Researcher: The target is a UPF0033 domain-containing protein from Pasteurellaceae.

Target sequence: MDYQLDTRNYRCPLPLLMIKKALSTLTEDDSLLVLISTETAIKDIEQLCGTLNCFCQQNEDRSFILYKRSK

Starting nanobody, numbered sequentially along the chain: EVQLVESGGGLVQPGGSLTLSCAASGFTSDIDFMAWYRQAPGKKRELVAGIFSVGVTIYMDSVKGRFTISRDNAKNSVYLQMNSLRAEDTAVYYCAASDSGGDGVGYWGQGTLVTVSS

The two are predicted to dock like this:
Amino acid sequence: MDYQLDTRNYRCPLPLLMIKKALSTLTEDDSLLVLISTETAIKDIEQLCGTLNCFCQQNEDRSFILYKRSK
Amino acid sequence: EVQLVESGGGLVQPGGSLTLSCAASGFTSDIDFMAWYRQAPGKKRELVAGIFSVGVTIYMDSVKGRFTISRDNAKNSVYLQMNSLRAEDTAVYYCAASDSGGDGVGYWGQGTLVTVSS
Repeated sequence: MDYQLDTRNYRCPLPLLMIKKALSTLTEDDSLLVLISTETAIKDIEQLCGTLNCFCQQNEDRSFILYKRSK
Repeated sequence: EVQLVESGGGLVQPGGSLTLSCAASGFTSDIDFMAWYRQAPGKKRELVAGIFSVGVTIYMDSVKGRFTISRDNAKNSVYLQMNSLRAEDTAVYYCAASDSGGDGVGYWGQGTLVTVSS
């Protein structure tokens, strides 16, 4: 299933915490489109994805598609 | 003791509407995330919509624009307004909640049946 999470109105650390919680509620068949503001550093999203062992791909200027890696 | 109690399920015609309610009790800390999941026979349980205490929402794409999740933080309650219901929305709907310290959702209701049928 495809899901969307809009974090654009929130300041660090809330966007990263919400992304982490959202991914923990999803399975490897799911995708999460995340919208971020200019206050959220792209490298922090990429580091979070590495820590959580998930794929992240920038979709547009301020959005990412995240999904869990299968083992 | 933590309890989640759902209500509002029932039989409805296609195109109809229902409102699901869930009241949480027994939490000793803030509930940072509340959600509705559903499970149809023979299918995996899936997230329908979720809402953080600060008001940010997550929706499954197939229900976006038809379903609205909301919460009342003072009552620790979450609601799902379901409009333009389709046969494919037939499932047992579960309320779920997480406190700020846990991964995923840690608490589940017993479920309420929604049947969309002519």

Modeller: All structures and outcomes here are computed predictions, and none has been confirmed by experiment.

Researcher: What does G102F do in the binder's CDR3 loop?

Modeller: Computed binding stays about the same, so the mutation is not kept. Gly102 hydrogen-bonds to target Lys21 through its backbone, and Phe102 does likewise, with no added packing from the ring.

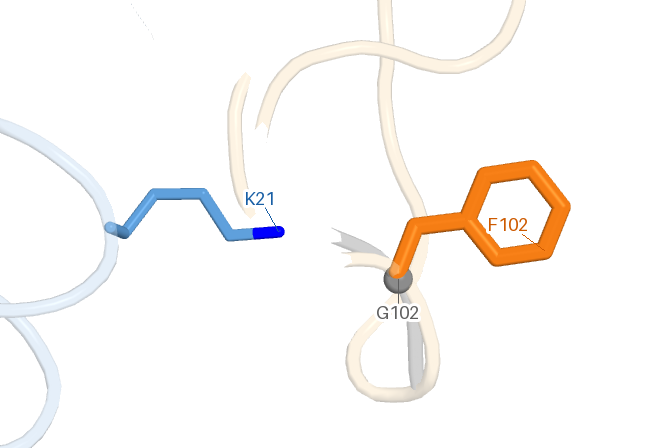
G102F beside target Lys21, with the old side chain in gray, the new in orange and target residues in blue. Only one of the repeated predictions is pictured each time, with dashes for its possible hydrogen bonds; a bond that most other predictions lack is treated as absent in the text.

Researcher: And V54G/I58N, in CDR2?

Modeller: It comes out far behind in the prediction. Val54 rests against target Tyr10 and Ile58 against target Tyr3, whereas the variant cannot be placed reliably. Losing hydrophobic surface is a plausible cause, though either mutation could be responsible.

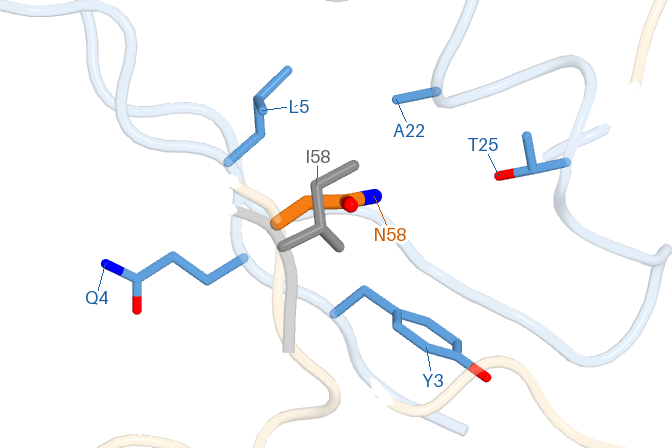
I58N with target Tyr3, Gln4, Leu5, Ala22 and Thr25.

Researcher: What about removing a charge from CDR1 with D32N?

Modeller: Predicted binding is essentially unchanged. Aspartate and asparagine both only graze target Lys21, so the charge seems to matter little in this design.

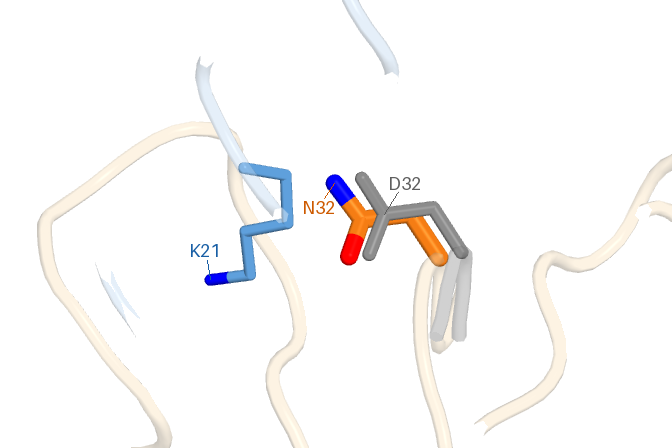
D32N with target Lys21.

Researcher: How does Y59F/D103F fare, spanning CDR2 and CDR3?

Modeller: It comes out about level in the prediction. Tyr59 lightly touches a target strand, and Phe59 makes a backbone hydrogen bond with that strand's Gln4. Binder position 103 stays at the margin of the target helix with either side chain.

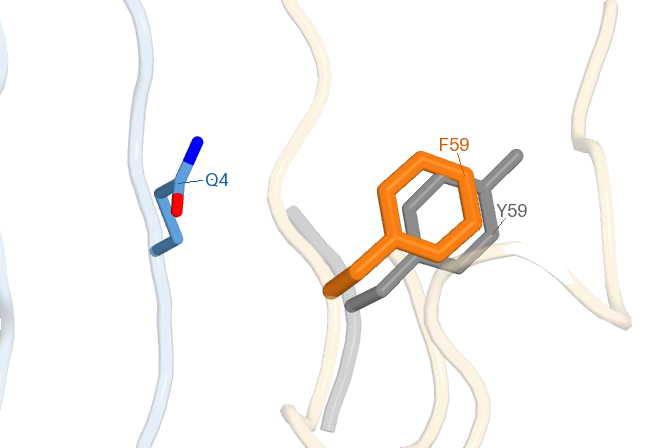
Y59F with target Gln4.

Researcher: What happens with V54G/G104P?

Modeller: Computed binding goes down. Gly54 retains the backbone hydrogen bond to target Tyr10 but lacks valine's packing. In CDR3, Pro104 loses glycine's backbone bond to target Ser24, and Gly102 loses its bond to target Lys21. Either loop could account for the decline.

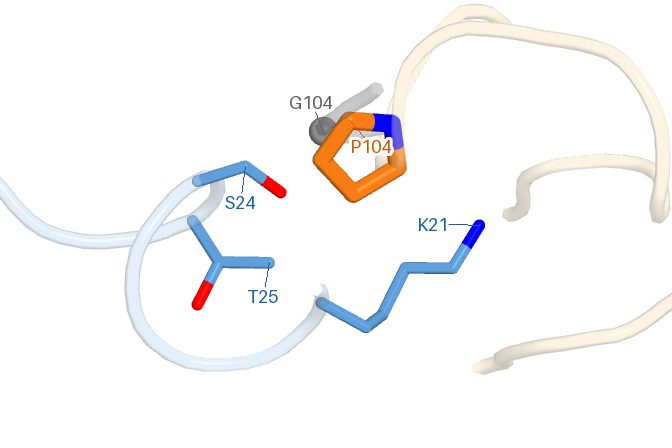
G104P with target Lys21, Ser24 and Thr25.

Researcher: And F52S/Y59I, both in CDR2?

Modeller: The pair is predicted to impair binding severely, leaving no trustworthy arrangement of the complex. Phe52 lies against Met18 and Lys21 on the target helix. A small, polar serine probably cannot cover those long side chains, but this trial does not separate the mutations.

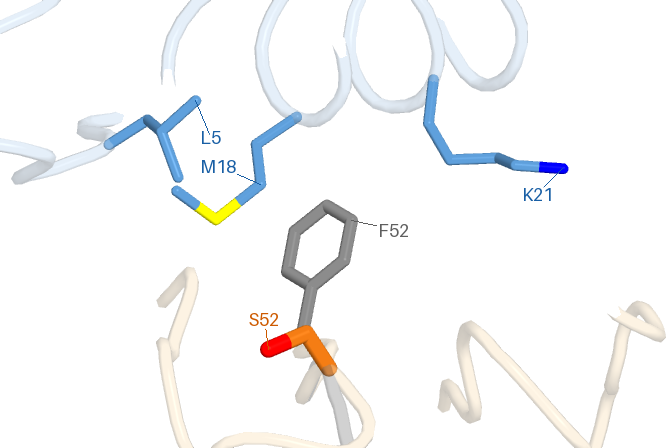
F52S laid onto the earlier design's pose, with target Leu5, Met18 and Lys21.

Researcher: What does V54G/D103I give?

Modeller: It comes out behind in the prediction, so the starting nanobody remains the best design so far. Ile103, like aspartate, only skims the target helix, while Gly54 again gives up packing against target Tyr10. That makes the missing valine the likelier cause.

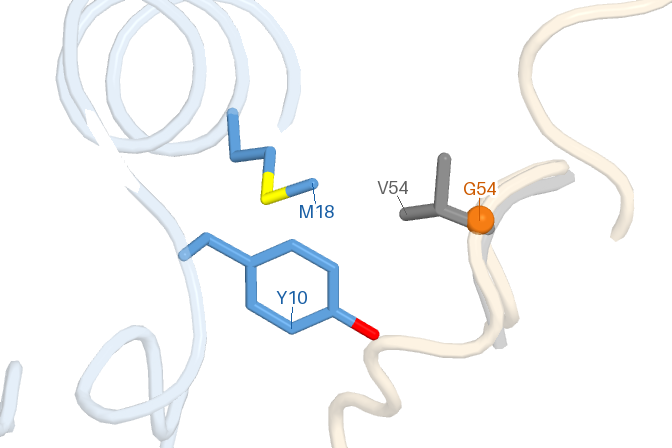
V54G with target Tyr10 and Met18.

Researcher: What about S98R, in CDR3?

Modeller: Computed binding goes up, making this the best design so far. Ser98 hydrogen-bonds to target Lys21, whereas the longer arginine reaches target Ser24. Binder Val54 shifts its packing from target Tyr10 to Met18, and binder Val56 and Ile58 gain contact with target Leu5 and Leu26, respectively. These gains seem to outweigh the lost backbone bonds from binder Gly102 and Gly104.

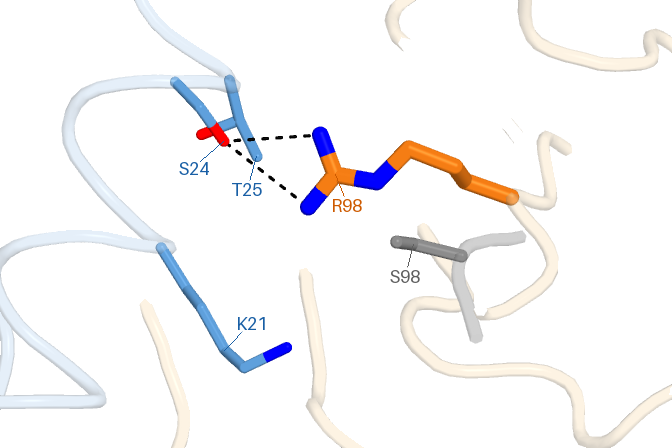
S98R with target Lys21, Ser24 and Thr25.

Researcher: With Arg98 in place, how does I58L/Y59I fare?

Modeller: It is predicted to improve binding, and both mutations are carried forward. Ile58 contacts target Tyr3, Leu26 and Leu32, while Leu58 settles against target Leu5 and Ala22. Ile59 keeps the backbone bond to target Gln4 that Tyr59 makes in this background. Binder Arg98 switches from target Ser24 to Thr25, and binder Asp61 no longer holds its charge close to target Asp2. Leucine's branching may fit better between strand and helix, though neither mutation can take sole credit.

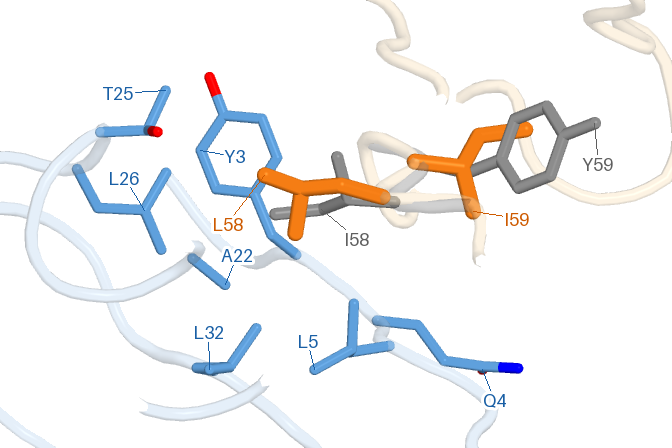
I58L/Y59I with target Tyr3, Gln4, Leu5, Ala22, Thr25, Leu26 and Leu32.

Researcher: What follows from L58G?

Modeller: Computed binding goes down sharply, and the binder has no dependable placement. Glycine has no side chain to set against target Leu5 and Ala22. As the only mutation, it suggests that filling this hydrophobic space is important, although added backbone flexibility may also hurt.

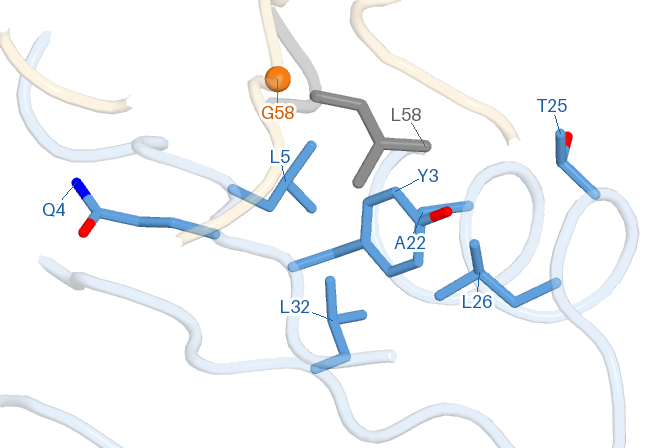
L58G laid onto the earlier design's pose, with target Tyr3, Gln4, Leu5, Ala22, Thr25, Leu26 and Leu32.

Researcher: And G101P/G104P, in CDR3?

Modeller: This pair is predicted to impair binding. Neither glycine has a lasting target contact, nor does Pro104. Pro101 brushes target Lys21, and binder Leu58 gains contact with target Thr25. The contacts don't explain the decline; the prolines may restrict the loop's shape unfavorably.

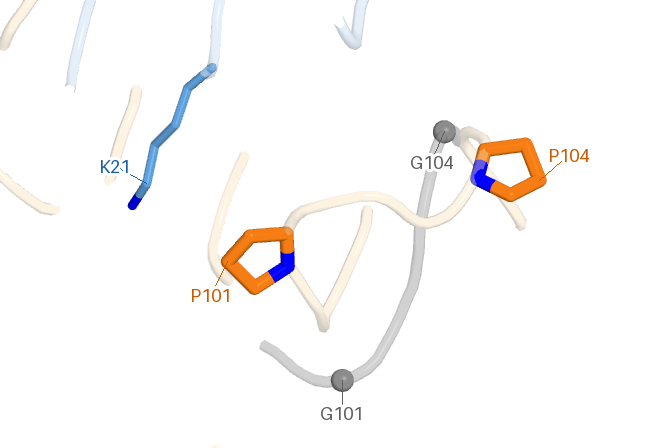
G101P/G104P with target Lys21, the old binder laid onto the new pose.

Researcher: How about G55N/T57S, in CDR2?

Modeller: It comes out behind in the prediction. Asn55 makes a backbone hydrogen bond to target Tyr10, which Gly55 only grazes, but binder Val56 loses its own bond to that residue. Ser57, like threonine, hardly engages the target strand. The loop may be bending less favorably.

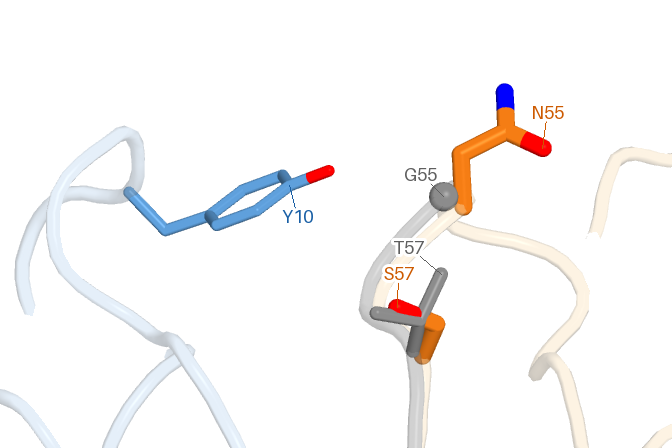
G55N/T57S with target Tyr10.

Researcher: What does V54G/I59Y do?

Modeller: Computed binding goes down steeply. This time Gly54 loses the backbone bond to target Tyr10. Tyr59 preserves the bond with target Gln4, and binder Arg98 returns from target Thr25 to Ser24. A loosened CDR2 could explain the drop, but restoring tyrosine may contribute too.

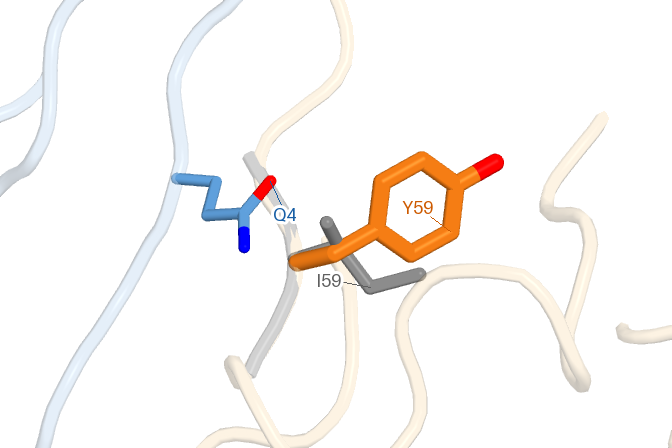
I59Y with target Gln4.

Researcher: And T57I/G102F?

Modeller: It comes out ahead in the prediction and becomes the best design so far. Where Gly102 has no stable contact, Phe102 lies against target Lys20 and Lys21, whose hydrocarbon stems suit an aromatic ring. Ile57 remains as peripheral as threonine, though isoleucine generally favors an extended backbone. Binder Gly55 gains a backbone bond to target Tyr10, and binder Leu58 meets target Thr25. G102F alone made little difference earlier, so the gain may depend on Ile57 or on the mutations adopted since.

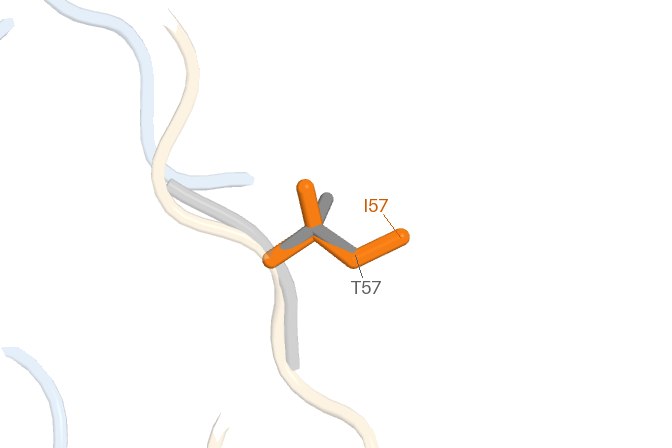
T57I, with no target residue close enough to be drawn.

Researcher: What is the effect of G101Q?

Modeller: Computed binding holds about steady, and glycine stays. Neither residue contacts the target consistently. Binder Arg98 comes near the similarly charged target Lys21, at no evident cost.

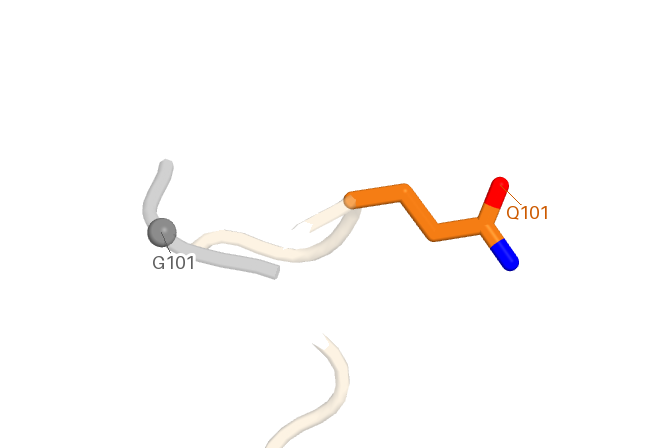
G101Q, the old binder laid onto the new pose, with no target residue near enough to draw.

Researcher: And R98A?

Modeller: It is predicted to impair binding. Arginine's hydrogen bond to target Thr25 disappears, and alanine scarcely reaches target Lys21. Binder Asp32 loses a salt bridge to that lysine, binder Gly55 and Val56 lose backbone bonds to target Tyr10, and binder Asp61 again nears the like charge of target Asp2. New contacts from binder Val54 and Gly104 apparently don't compensate. Arginine may help position the whole interface.

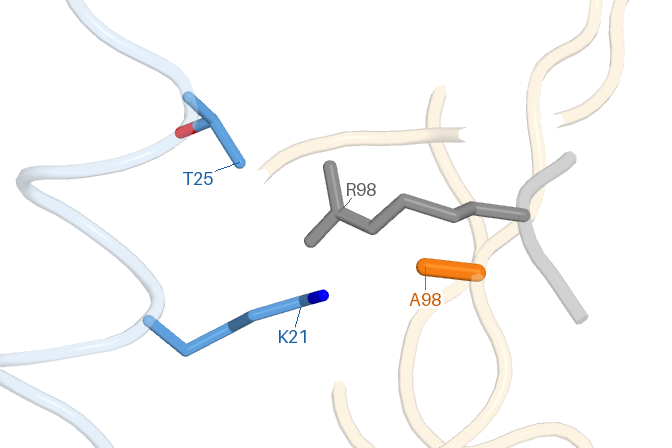
R98A with target Lys21 and Thr25.

Researcher: Which design is best overall?

Modeller: The one carrying T57I/I58L/Y59I/S98R/G102F. It comes out far ahead of the start in the prediction, with a confidently modelled interface.

Final sequence: EVQLVESGGGLVQPGGSLTLSCAASGFTSDIDFMAWYRQAPGKKRELVAGIFSVGVILIMDSVKGRFTISRDNAKNSVYLQMNSLRAEDTAVYYCAARDSGFDGVGYWGQGTLVTVSS

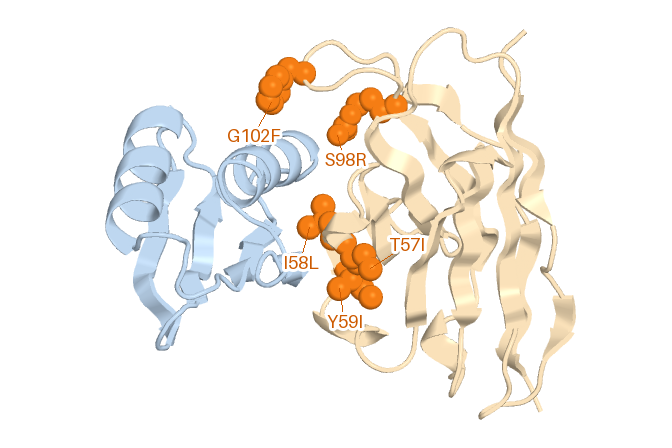
The whole final complex, target in pale blue and binder in pale orange, with side chains that differ from the start as orange spheres.

Researcher: What does this target want from a binder?

Modeller: The predictions favor a hydrophobic CDR2. Its Leu58 sits against target Leu5, Ala22 and Thr25, its aromatic Phe52 covers target Met18 and Lys21, and its Val54 and Val56 also meet target Met18.

Backbone hydrogen bonds surround that patch: binder residues 54 to 56 engage target Tyr10, while binder Leu47, Ile59 and Asp61 engage target Tyr3, Gln4 and Asp2, respectively. The binder's framework residues Met60 and Lys64 add packing along that strand.

Along the helix, the predictions favor a long hydrogen-bond donor, binder Arg98, reaching target Thr25. The binder's aromatic Phe33 and Phe102 and acidic Asp32 also contact the helix, though their separate benefits are unproven.

They argue most directly against glycine at binder position 58 and alanine at 98. Glycine at 54, serine at 52, asparagine at 58, the CDR3 prolines and G55N/T57S also look worth avoiding, although that evidence comes only from paired mutations.